# Supplementary Note: Side-Chain Changes in a Nanobody Facing a Bacterial Heme-Binding Protein

The most distinctive feature of this site is a phenylalanine in a surface loop, flanked by a glycine and a serine, where an aromatic side chain is open to a partner. The target is a heme-binding protein from bacteria, and the chain shown may be one domain of it. The binder is a nanobody. Structures and outcomes alike are computed, not measured: each verdict on binding reflects how a structure prediction model judged the interface.

Target sequence: MITVVDDGGQLIYLERSDGAASGMVDASIKKAKSAALYGFSTKALEQQIVQGHPGFQNLPDILPIEGGVPVVINGQLAGAVGVAGGASVDDGAFAEKIAAALKTGN

Starting nanobody sequence: QVQLQESGGGLVQPGGSLRLSCAASGSDISNNPAGWYRQVPGKERELVATINSAGRTNFADSARGRFTISRGNAKNTVYLQMNNLKPEDTAVYYCWSFSEEDPDEFTWGQGTQVTVSS

Predicted complex (target, then binder):
Amino acid sequence: MITVVDDGGQLIYLERSDGAASGMVDASIKKAKSAALYGFSTKALEQQIVQGHPGFQNLPDILPIEGGVPVVINGQLAGAVGVAGGASVDDGAFAEKIAAALKTGN
Amino acid sequence: QVQLQESGGGLVQPGGSLRLSCAASGSDISNNPAGWYRQVPGKERELVATINSAGRTNFADSARGRFTISRGNAKNTVYLQMNNLKPEDTAVYYCWSFSEEDPDEFTWGQGTQVTVSS
Repeated sequence: MITVVDDGGQLIYLERSDGAASGMVDASIKKAKSAALYGFSTKALEQQIVQGHPGFQNLPDILPIEGGVPVVINGQLAGAVGVAGGASVDDGAFAEKIAAALKTGN
Repeated sequence: QVQLQESGGGLVQPGGSLRLSCAASGSDISNNPAGWYRQVPGKERELVATINSAGRTNFADSARGRFTISRGNAKNTVYLQMNNLKPEDTAVYYCWSFSEEDPDEFTWGQGTQVTVSS
């Protein structure tokens, strides 16, 4: 599951893998929205919670599971990518690759 | 390296207001996500407010409607305006920023004490 959202968290693109569970669709959307609204990756958010800052869970529209990555171009938030369906670390790596490709203007 | 220094804490009576400042040095944080976190000794800890690089703000339910977060113009500073303060707001308030040069790196200030007491 791949979701791309704009800088306000509004859906731009969604790609569903064949056989993807509907919960993975929701997860990829929430990861993308979280990264767009707060401006940092859901991995960074997850790490803060694990490192003793559970208060990050108090914010709206949070999904603190690796796989959401902001797309920042020239210091400006342009949107975000969310990936779900694999292990969190694999989802995060794939989201990073997609975000990097989006920065180059494709 | 960015360094963050909080100021503006102090003793205030219930219903009062305080404005916290988070001054950054060593790096420009004007395009970095930033926010405020508070820690009550021996009790609850919570993230209070965030501001992203586009200026979008978000608040925990406990702060919504009473607190605002903003950036100083060319001062490299983030502010937390706290109104209608309650004893439950008593805490050490920390500012933080997220550095895009190291996307997994949060920087934290040393904290400023806010005490709301009659």

Both chains are numbered sequentially as shown, not by an antibody scheme. The exposed phenylalanine is target F40. In the starting model, binder P33 (CDR1) and W96, F98 and F106 (all CDR3) packed against it. W96 and F106 also reached F56 on a target helix, and F106 touched A44 and Q48. Binder N52, R56 and N58 in CDR2 lay over target L37 and Y38. Framework residues Y37, R45, L47 and W108 held the stretch from G52 to L59. In each round, changes were made to the best design so far, called the baseline.

## Round 1: N to R at position 31, F to Y at position 98

Binder N31, in CDR1, made only slight contact with target G75. Binder F98, in CDR3, packed on F40 and A44. The variant carrying both changes was predicted to behave as a binder equivalent to the baseline, which therefore stayed as it was. R31 hydrogen-bonded to the backbone of N74 and packed on G75, while Y98 kept its old contacts and added G39. Elsewhere, P33 lost its packing on F40. The contacts do not explain why the additions brought no predicted gain.

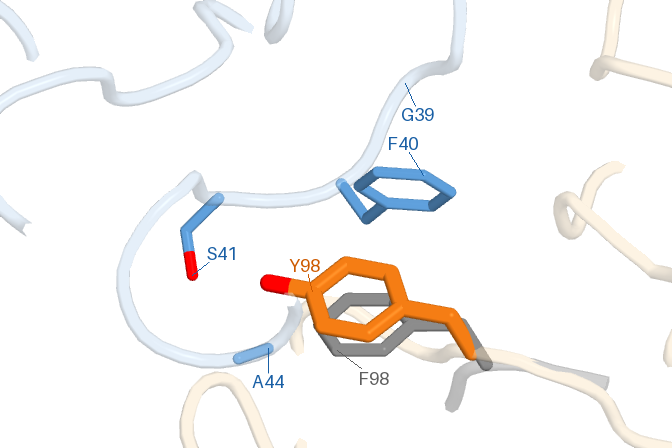
F to Y at position 98, with the old side chain in gray, the new one in orange and target residues G39, F40, S41 and A44 in blue. In every panel, a dashed line is a polar contact in that particular model; the discussion ignores those that don't recur across predictions.

## Round 2: F to D at position 59, F to N at position 106

Binder F59, at the end of CDR2, grazed target L59 and P60. Binder F106 sat deep in the contact, against F40, A44, Q48 and F56. Relative to the baseline, binding was predicted to deteriorate, and neither change was kept. The model settled on no reliable placement, so new contacts cannot be read. A likely reason is that both changes put polar groups where nonpolar rings had been, though the pair was not separated.

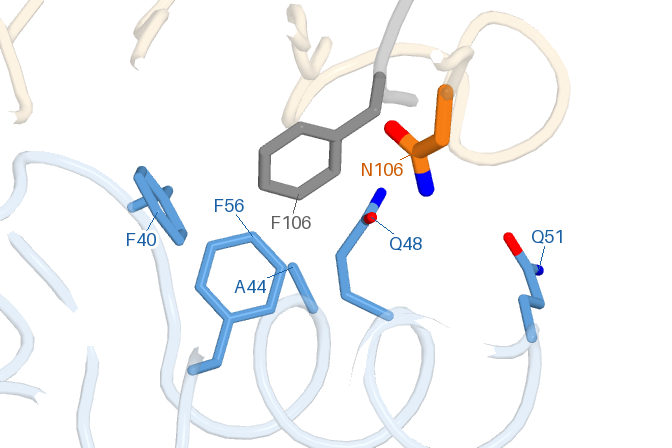
F to N at position 106, shown with target residues F40, A44, Q48, Q51 and F56.

## Round 3: N to Y at position 52, S to A at position 53

Binder N52, in CDR2, hydrogen-bonded to the backbone of target A36 and L37 and packed on L37 and Y38. Its neighbor S53 lightly touched G75 and L77. With both changes in place, the binder was predicted to bind more loosely, and the baseline stood. The pose was again uncertain. Tyrosine is much bulkier than asparagine and lacks its amide, which may have cost the backbone bonds, but the part played by S53 remains unknown.

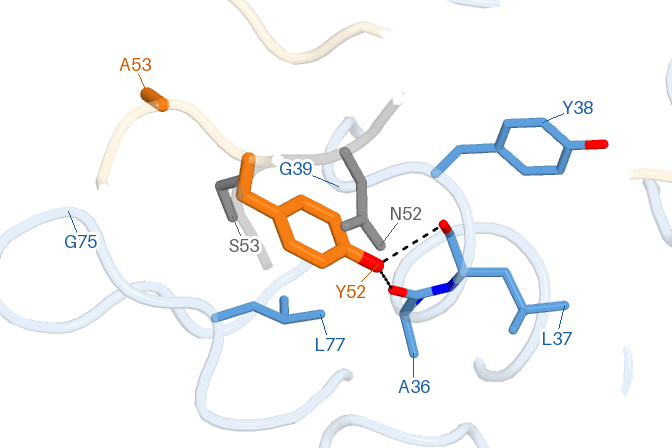
N to Y at position 52 and S to A at position 53, shown with target residues A36, L37, Y38, G39, G75 and L77.

## Round 4: T to I at position 50, N to I at position 58

Binder T50 packed on target Y38 and L59, and N58 packed on Y38; both belong to CDR2. Predicted binding to the target under this pair was impaired, and the changes were dropped. No dependable pose emerged to show where the isoleucines went. Isoleucine offers nonpolar bulk but no hydrogen-bonding group, which may suit this partly polar patch poorly. Which of the two did the harm cannot be told.

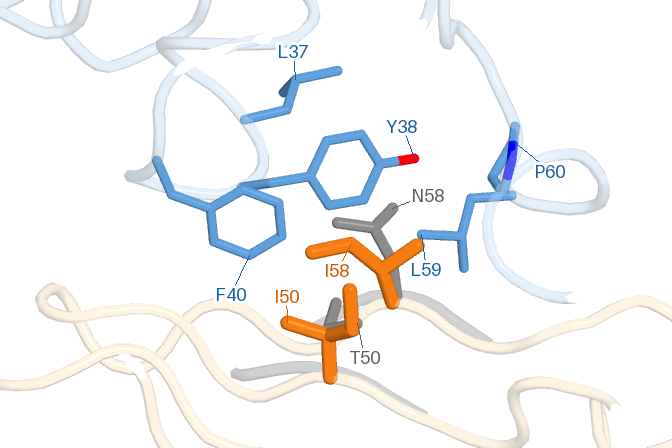
N to I at position 58 and T to I at position 50, shown with target residues L37, Y38, F40, L59 and P60.

## Round 5: N to Y at position 58, F to Y at position 98

The baseline was still the starting design, with N58 on target Y38 and F98 on F40 and A44. With these two changes made, the model expected recognition of the target to improve, and both were carried forward. Y58 now packed on L59 and P60. Y98 held F40 and A44, added G39, and hydrogen-bonded to the backbone of S41. Elsewhere, E100 formed a salt bridge with K103. A fair inference is that tyrosine suits both places by pairing a broad ring with a polar hydroxyl, although neither change was tested alone.

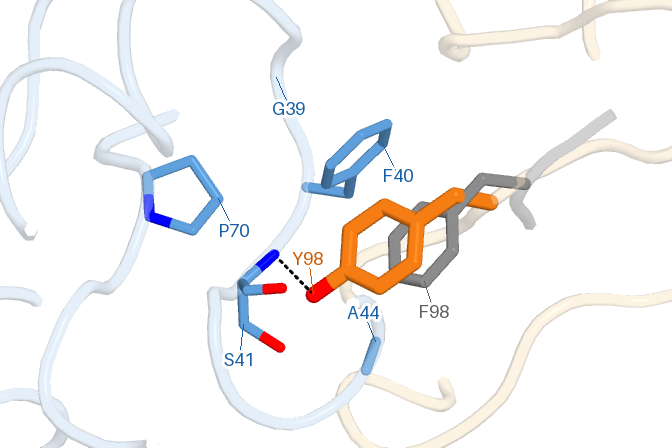
F to Y at position 98, shown with target residues G39, F40, S41, A44 and P70.

## Round 6: N to R at position 31, S to G at position 53

In the new baseline, binder N31 packed on target G75, and S53 brushed L77. With this pair included, the binder was predicted to outbind the baseline, and both changes were kept. R31 still packed on G75 and gained a hydrogen bond to the backbone of N74, while G53 had no steady contact. Arginine's longer, polar side chain probably helped it reach that loop. The same arginine had brought no gain in round 1 beside a different partner, so its benefit may depend on context.

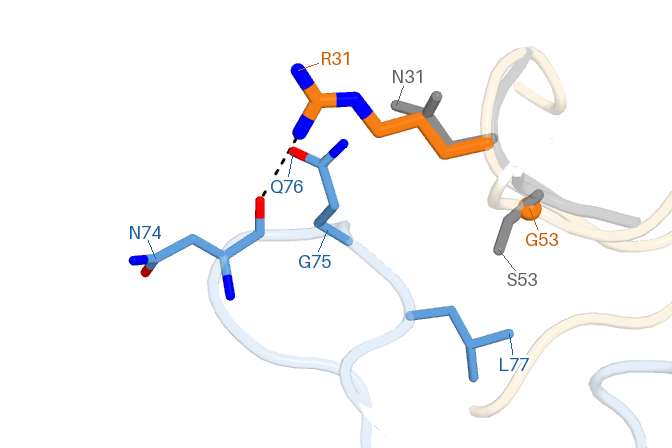
N to R at position 31 and S to G at position 53, shown with target residues N74, G75, Q76 and L77.

## Round 7: Y to K at position 58, E to R at position 105

Binder Y58 packed on target L59 and P60, and E105, in CDR3, barely met A44. The variant with both changes was predicted to behave as a compromised binder, so the round 6 design remained the baseline. K58 moved to L37 and Y38 and formed a salt bridge with D61; R105 made only light contact with S41 and A44. The salt bridge between E100 and K103 disappeared, as did R31's packing on G75. The new charge pair evidently did not make up for what was lost, perhaps including the tyrosine ring over L59 and P60.

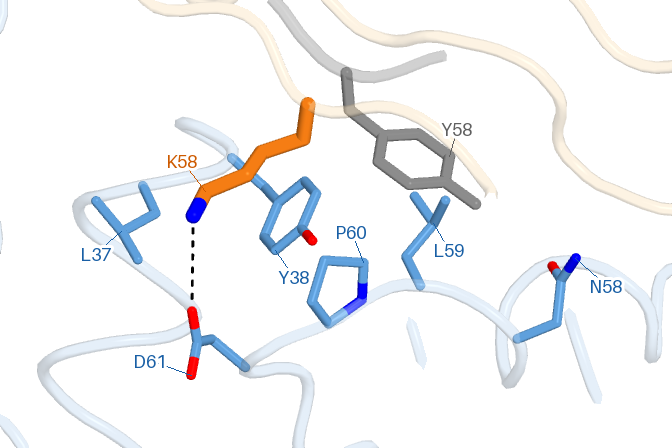
Y to K at position 58, shown with target residues L37, Y38, N58, L59, P60 and D61.

## Round 8: A to L at position 54, P to T at position 103, D to Q at position 104

Binder A54, in CDR2, barely reached target D7. In CDR3, P103 made a backbone hydrogen bond to S41, and D104 formed a salt bridge with K43 while lying near the like-charged E96. Relative to the baseline, binding was predicted to improve greatly, and all three changes were adopted. L54 packed on D7, Q76 and L77; T103 had no lasting contact, and Q104 lightly touched A44 and E96. E100 gave up its salt bridge with K103 but packed on P70, while E101 packed on V72 and hydrogen-bonded to the backbone of G75. Leucine's larger nonpolar surface beside L77 is a plausible contributor, but the three changes were never separated.

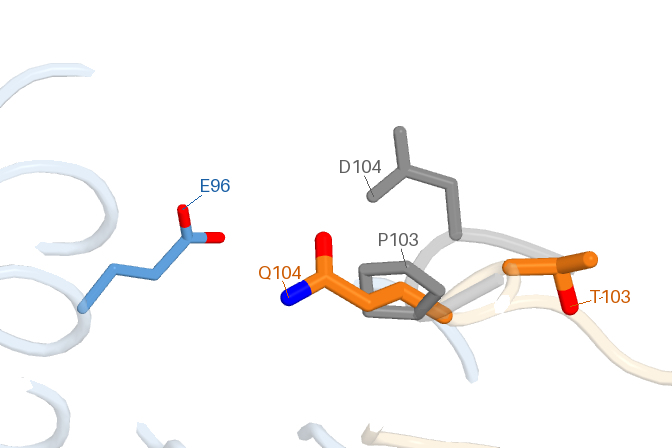
D to Q at position 104 and P to T at position 103, with the old binder laid onto the new pose and target residue E96 drawn.

## Round 9: E to I at position 101, F to R at position 106

Binder E101 packed on target V72 and hydrogen-bonded to the backbone of G75. F106 still lay against F40, A44, Q48 and F56. After these changes, the binder was predicted to bind far more loosely, and the baseline was left alone. The pose could not be trusted. Isoleucine cannot replace the glutamate's hydrogen bond, and arginine brings charge to a largely nonpolar pocket; either could have contributed.

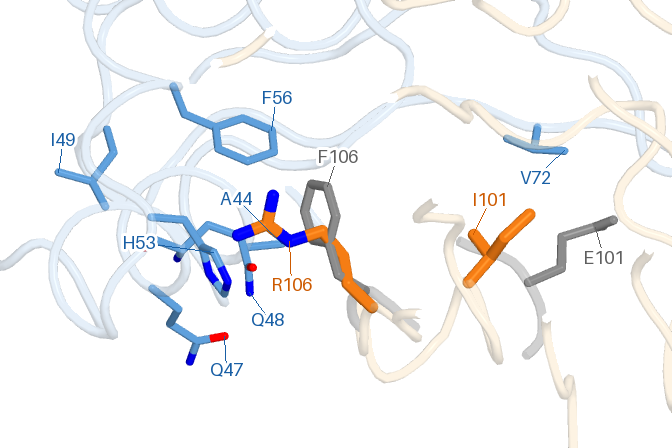
E to I at position 101 and F to R at position 106, with the variant laid onto the earlier design's pose and target residues A44, Q47, Q48, I49, H53, F56 and V72 drawn.

## Round 10: L to E at position 54, Y to E at position 98

Binder L54 packed on target D7, Q76 and L77. Y98 packed on G39, F40 and A44 and hydrogen-bonded to the backbone of S41. Predicted binding under the two glutamates was severely impaired, and neither was retained. No firm placement was found for them. A negative charge at position 54 would sit near the negative D7, a likely source of repulsion, though the change at position 98 may matter as much.

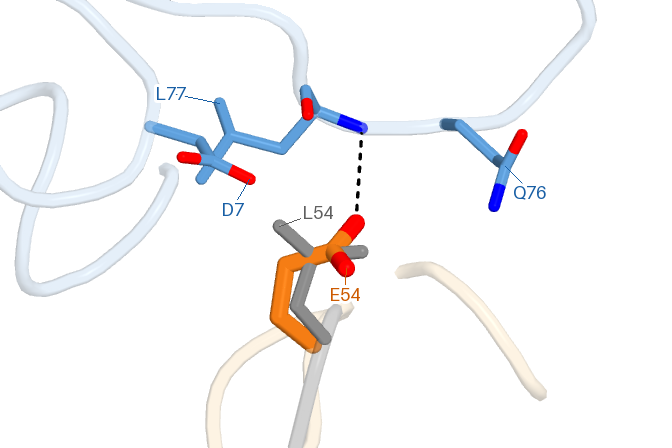
L to E at position 54, shown with target residues D7, Q76 and L77.

## Round 11: P to N at position 33, T to G at position 50, Y to W at position 98

Binder P33 packed on target G39, T50 lightly touched Y38 and L59, and Y98 held G39, F40, A44 and the backbone of S41. With all three changes made, the model expected recognition to deteriorate sharply, and the baseline carried on. It gave no secure pose. Without one, the contacts offer no explanation and the blame cannot be divided.

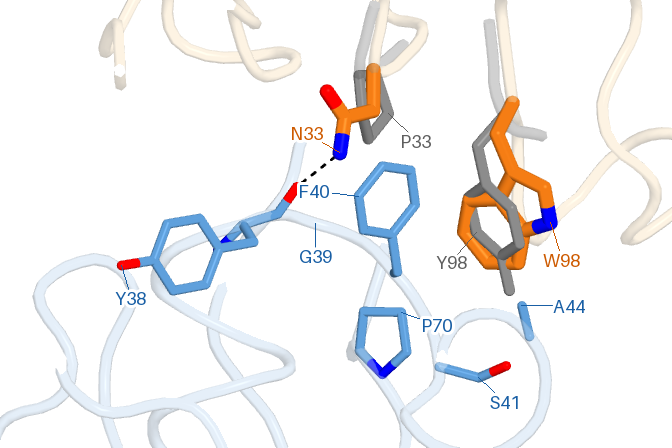
Y to W at position 98 and P to N at position 33, shown with target residues Y38, G39, F40, S41, A44 and P70.

## Round 12: T to Y at position 50, E to R at position 101

Binder T50 made its light contact with target Y38 and L59, while E101 packed on V72 and bonded to the backbone of G75. With this pair included, the binder was predicted to fall far short of the baseline, and the pair was set aside. Y50 packed on Y38 and hydrogen-bonded to its backbone, but R101 only skimmed N74 and G75. L54 also lost Q76 and L77. The gain at position 50 apparently did not offset these losses.

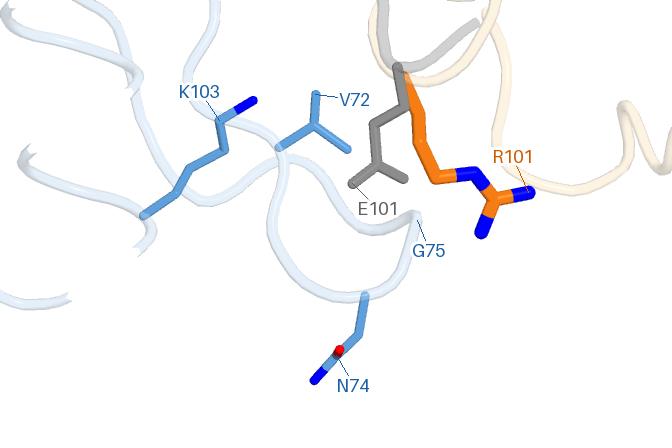
E to R at position 101, shown with target residues V72, N74, G75 and K103.

## Round 13: Y to F at position 58, E to I at position 100

Binder Y58 packed on target L59 and P60, and E100 on P70 and V72. The variant was predicted to behave as a badly compromised binder, and the baseline was unchanged. F58 shifted to L37, Y38 and P60. I100 kept P70 and V72 and added G39 and L77, yet E101 lost its bond to the backbone of G75. Extra nonpolar contact was evidently not enough; the loss of polar groups may be part of the reason.

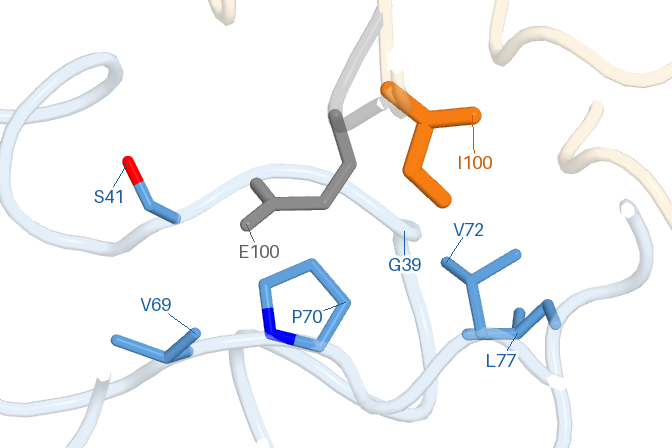
E to I at position 100, shown with target residues G39, S41, V69, P70, V72 and L77.

## Round 14: N to D at position 52, L to F at position 54, F to H at position 106

Binder N52 hydrogen-bonded to the backbone of target L37 and packed on Y38. L54 covered D7, Q76 and L77, and F106 filled its place among F40, A44, Q48 and F56. Relative to the baseline, binding was predicted to deteriorate greatly, and none of the three was kept. The pose was unreliable. Histidine keeps a ring but is more polar than phenylalanine, which may suit the F40 and F56 pocket less well; the other two changes could also have done harm.

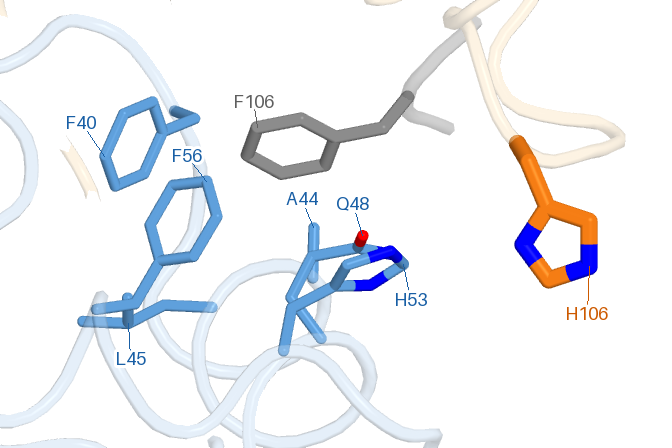
F to H at position 106, with the variant laid onto the earlier design's pose and target residues F40, A44, L45, Q48, H53 and F56 drawn.

## Round 15: R to Q at position 31, P to Y at position 33, Y to W at position 58

Binder R31 bonded to the backbone of target N74 and packed on G75, P33 packed on G39, and Y58 on L59 and P60. After the three changes, the binder was predicted to bind much more loosely, and the baseline held. Q31 kept G75 but lost the bond to N74. Y33 packed on Y38 and F40, and W58 added N58 to its contacts. Meanwhile L54 lost Q76 and L77, and W96 lost F40. Larger rings seem to have gained local contact at the expense of neighbors.

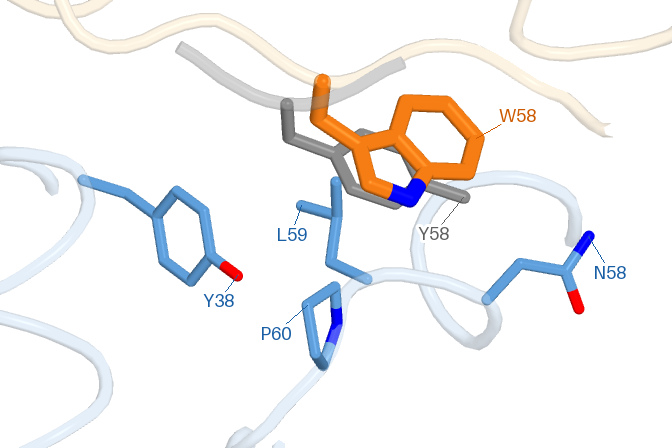
Y to W at position 58, shown with target residues Y38, N58, L59 and P60.

## Round 16: R to I at position 56, W to Y at position 96, F to M at position 106

Binder R56, in CDR2, packed on target L37; W96 packed on F40 and F56, and F106 on those two plus A44 and Q48. Predicted binding under this trio was severely impaired, and the baseline persisted. No trustworthy pose came back. Methionine is nonpolar but has no aromatic ring, and tyrosine is smaller than tryptophan, so aromatic surface facing F40 and F56 was probably reduced.

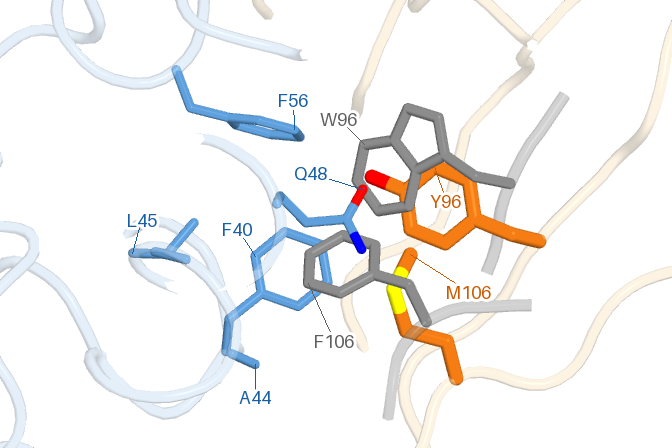
F to M at position 106 and W to Y at position 96, shown with target residues F40, A44, L45, Q48 and F56.

## Round 17: P to W at position 33, N to Q at position 52

Binder P33 packed on target G39, and N52 bonded to the backbone of L37 while packing on Y38. With both changes made, the model expected recognition to deteriorate greatly, and they were not adopted. The placement was again unsettled. Both new side chains are larger than the old ones, so crowding is possible, but the contacts cannot confirm it.

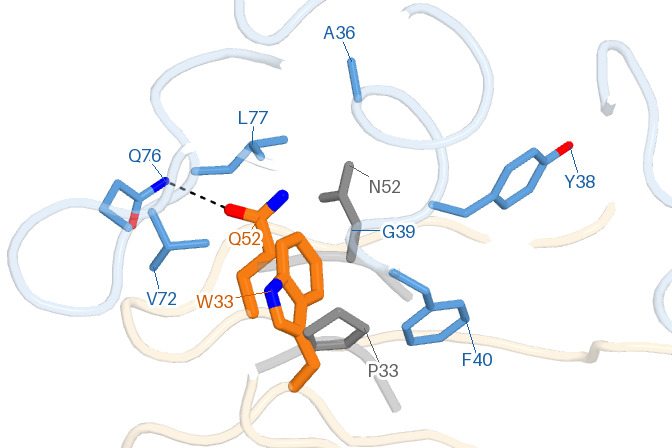
P to W at position 33 and N to Q at position 52, shown with target residues A36, Y38, G39, F40, V72, Q76 and L77.

## The best design

The best design was the one reached in round 8, predicted to bind far better than the starting nanobody through a confidently modelled interface.

Final nanobody sequence: QVQLQESGGGLVQPGGSLRLSCAASGSDISRNPAGWYRQVPGKERELVATINGLGRTYFADSARGRFTISRGNAKNTVYLQMNNLKPEDTAVYYCWSYSEEDTQEFTWGQGTQVTVSS

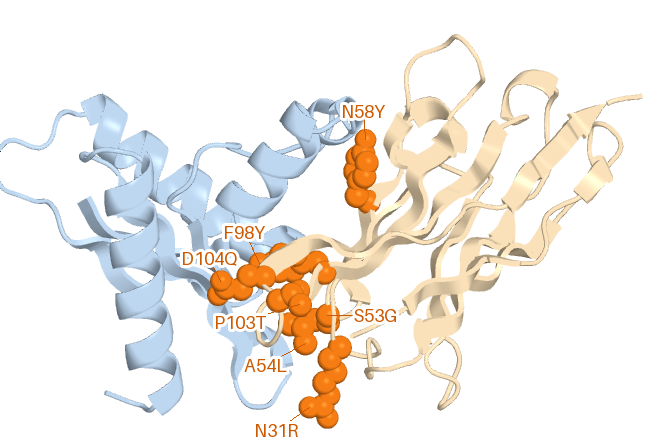
The whole final complex, with the target in pale blue, the binder in pale orange and the side chains that differ from the start as orange spheres.

## What this target wants from a binder

The predictions favor an aromatic CDR3 core around target F40 and F56. Binder F106 is its clearest element: asparagine, arginine, histidine and methionine all fared worse there, always alongside other changes. W96 appears to support it, and Y98 adds a hydrogen bond to the S41 backbone; glutamate or tryptophan at position 98 came with large predicted losses.

In CDR2, the predictions favor a compact asparagine at position 52, bonded to the L37 backbone; tyrosine, aspartate and glutamine all appeared in weaker variants. They favor tyrosine at position 58 over L59 and P60, where lysine, phenylalanine and tryptophan came out behind, and leucine at position 54 against D7, Q76 and L77, rather than glutamate or phenylalanine. Threonine at position 50 was likewise never bettered.

At the edges, the best model uses R31 on the N74 backbone, a small proline at position 33 against G39, and glutamates at positions 100 and 101 along P70, V72 and G75. What to avoid, on these predictions, is polar or charged groups in the F40 and F56 pocket, negative charge beside D7, and bulk that wins one contact while dislodging its neighbors. Because every round combined changes, these preferences belong to positions seen in company, and none is proven alone.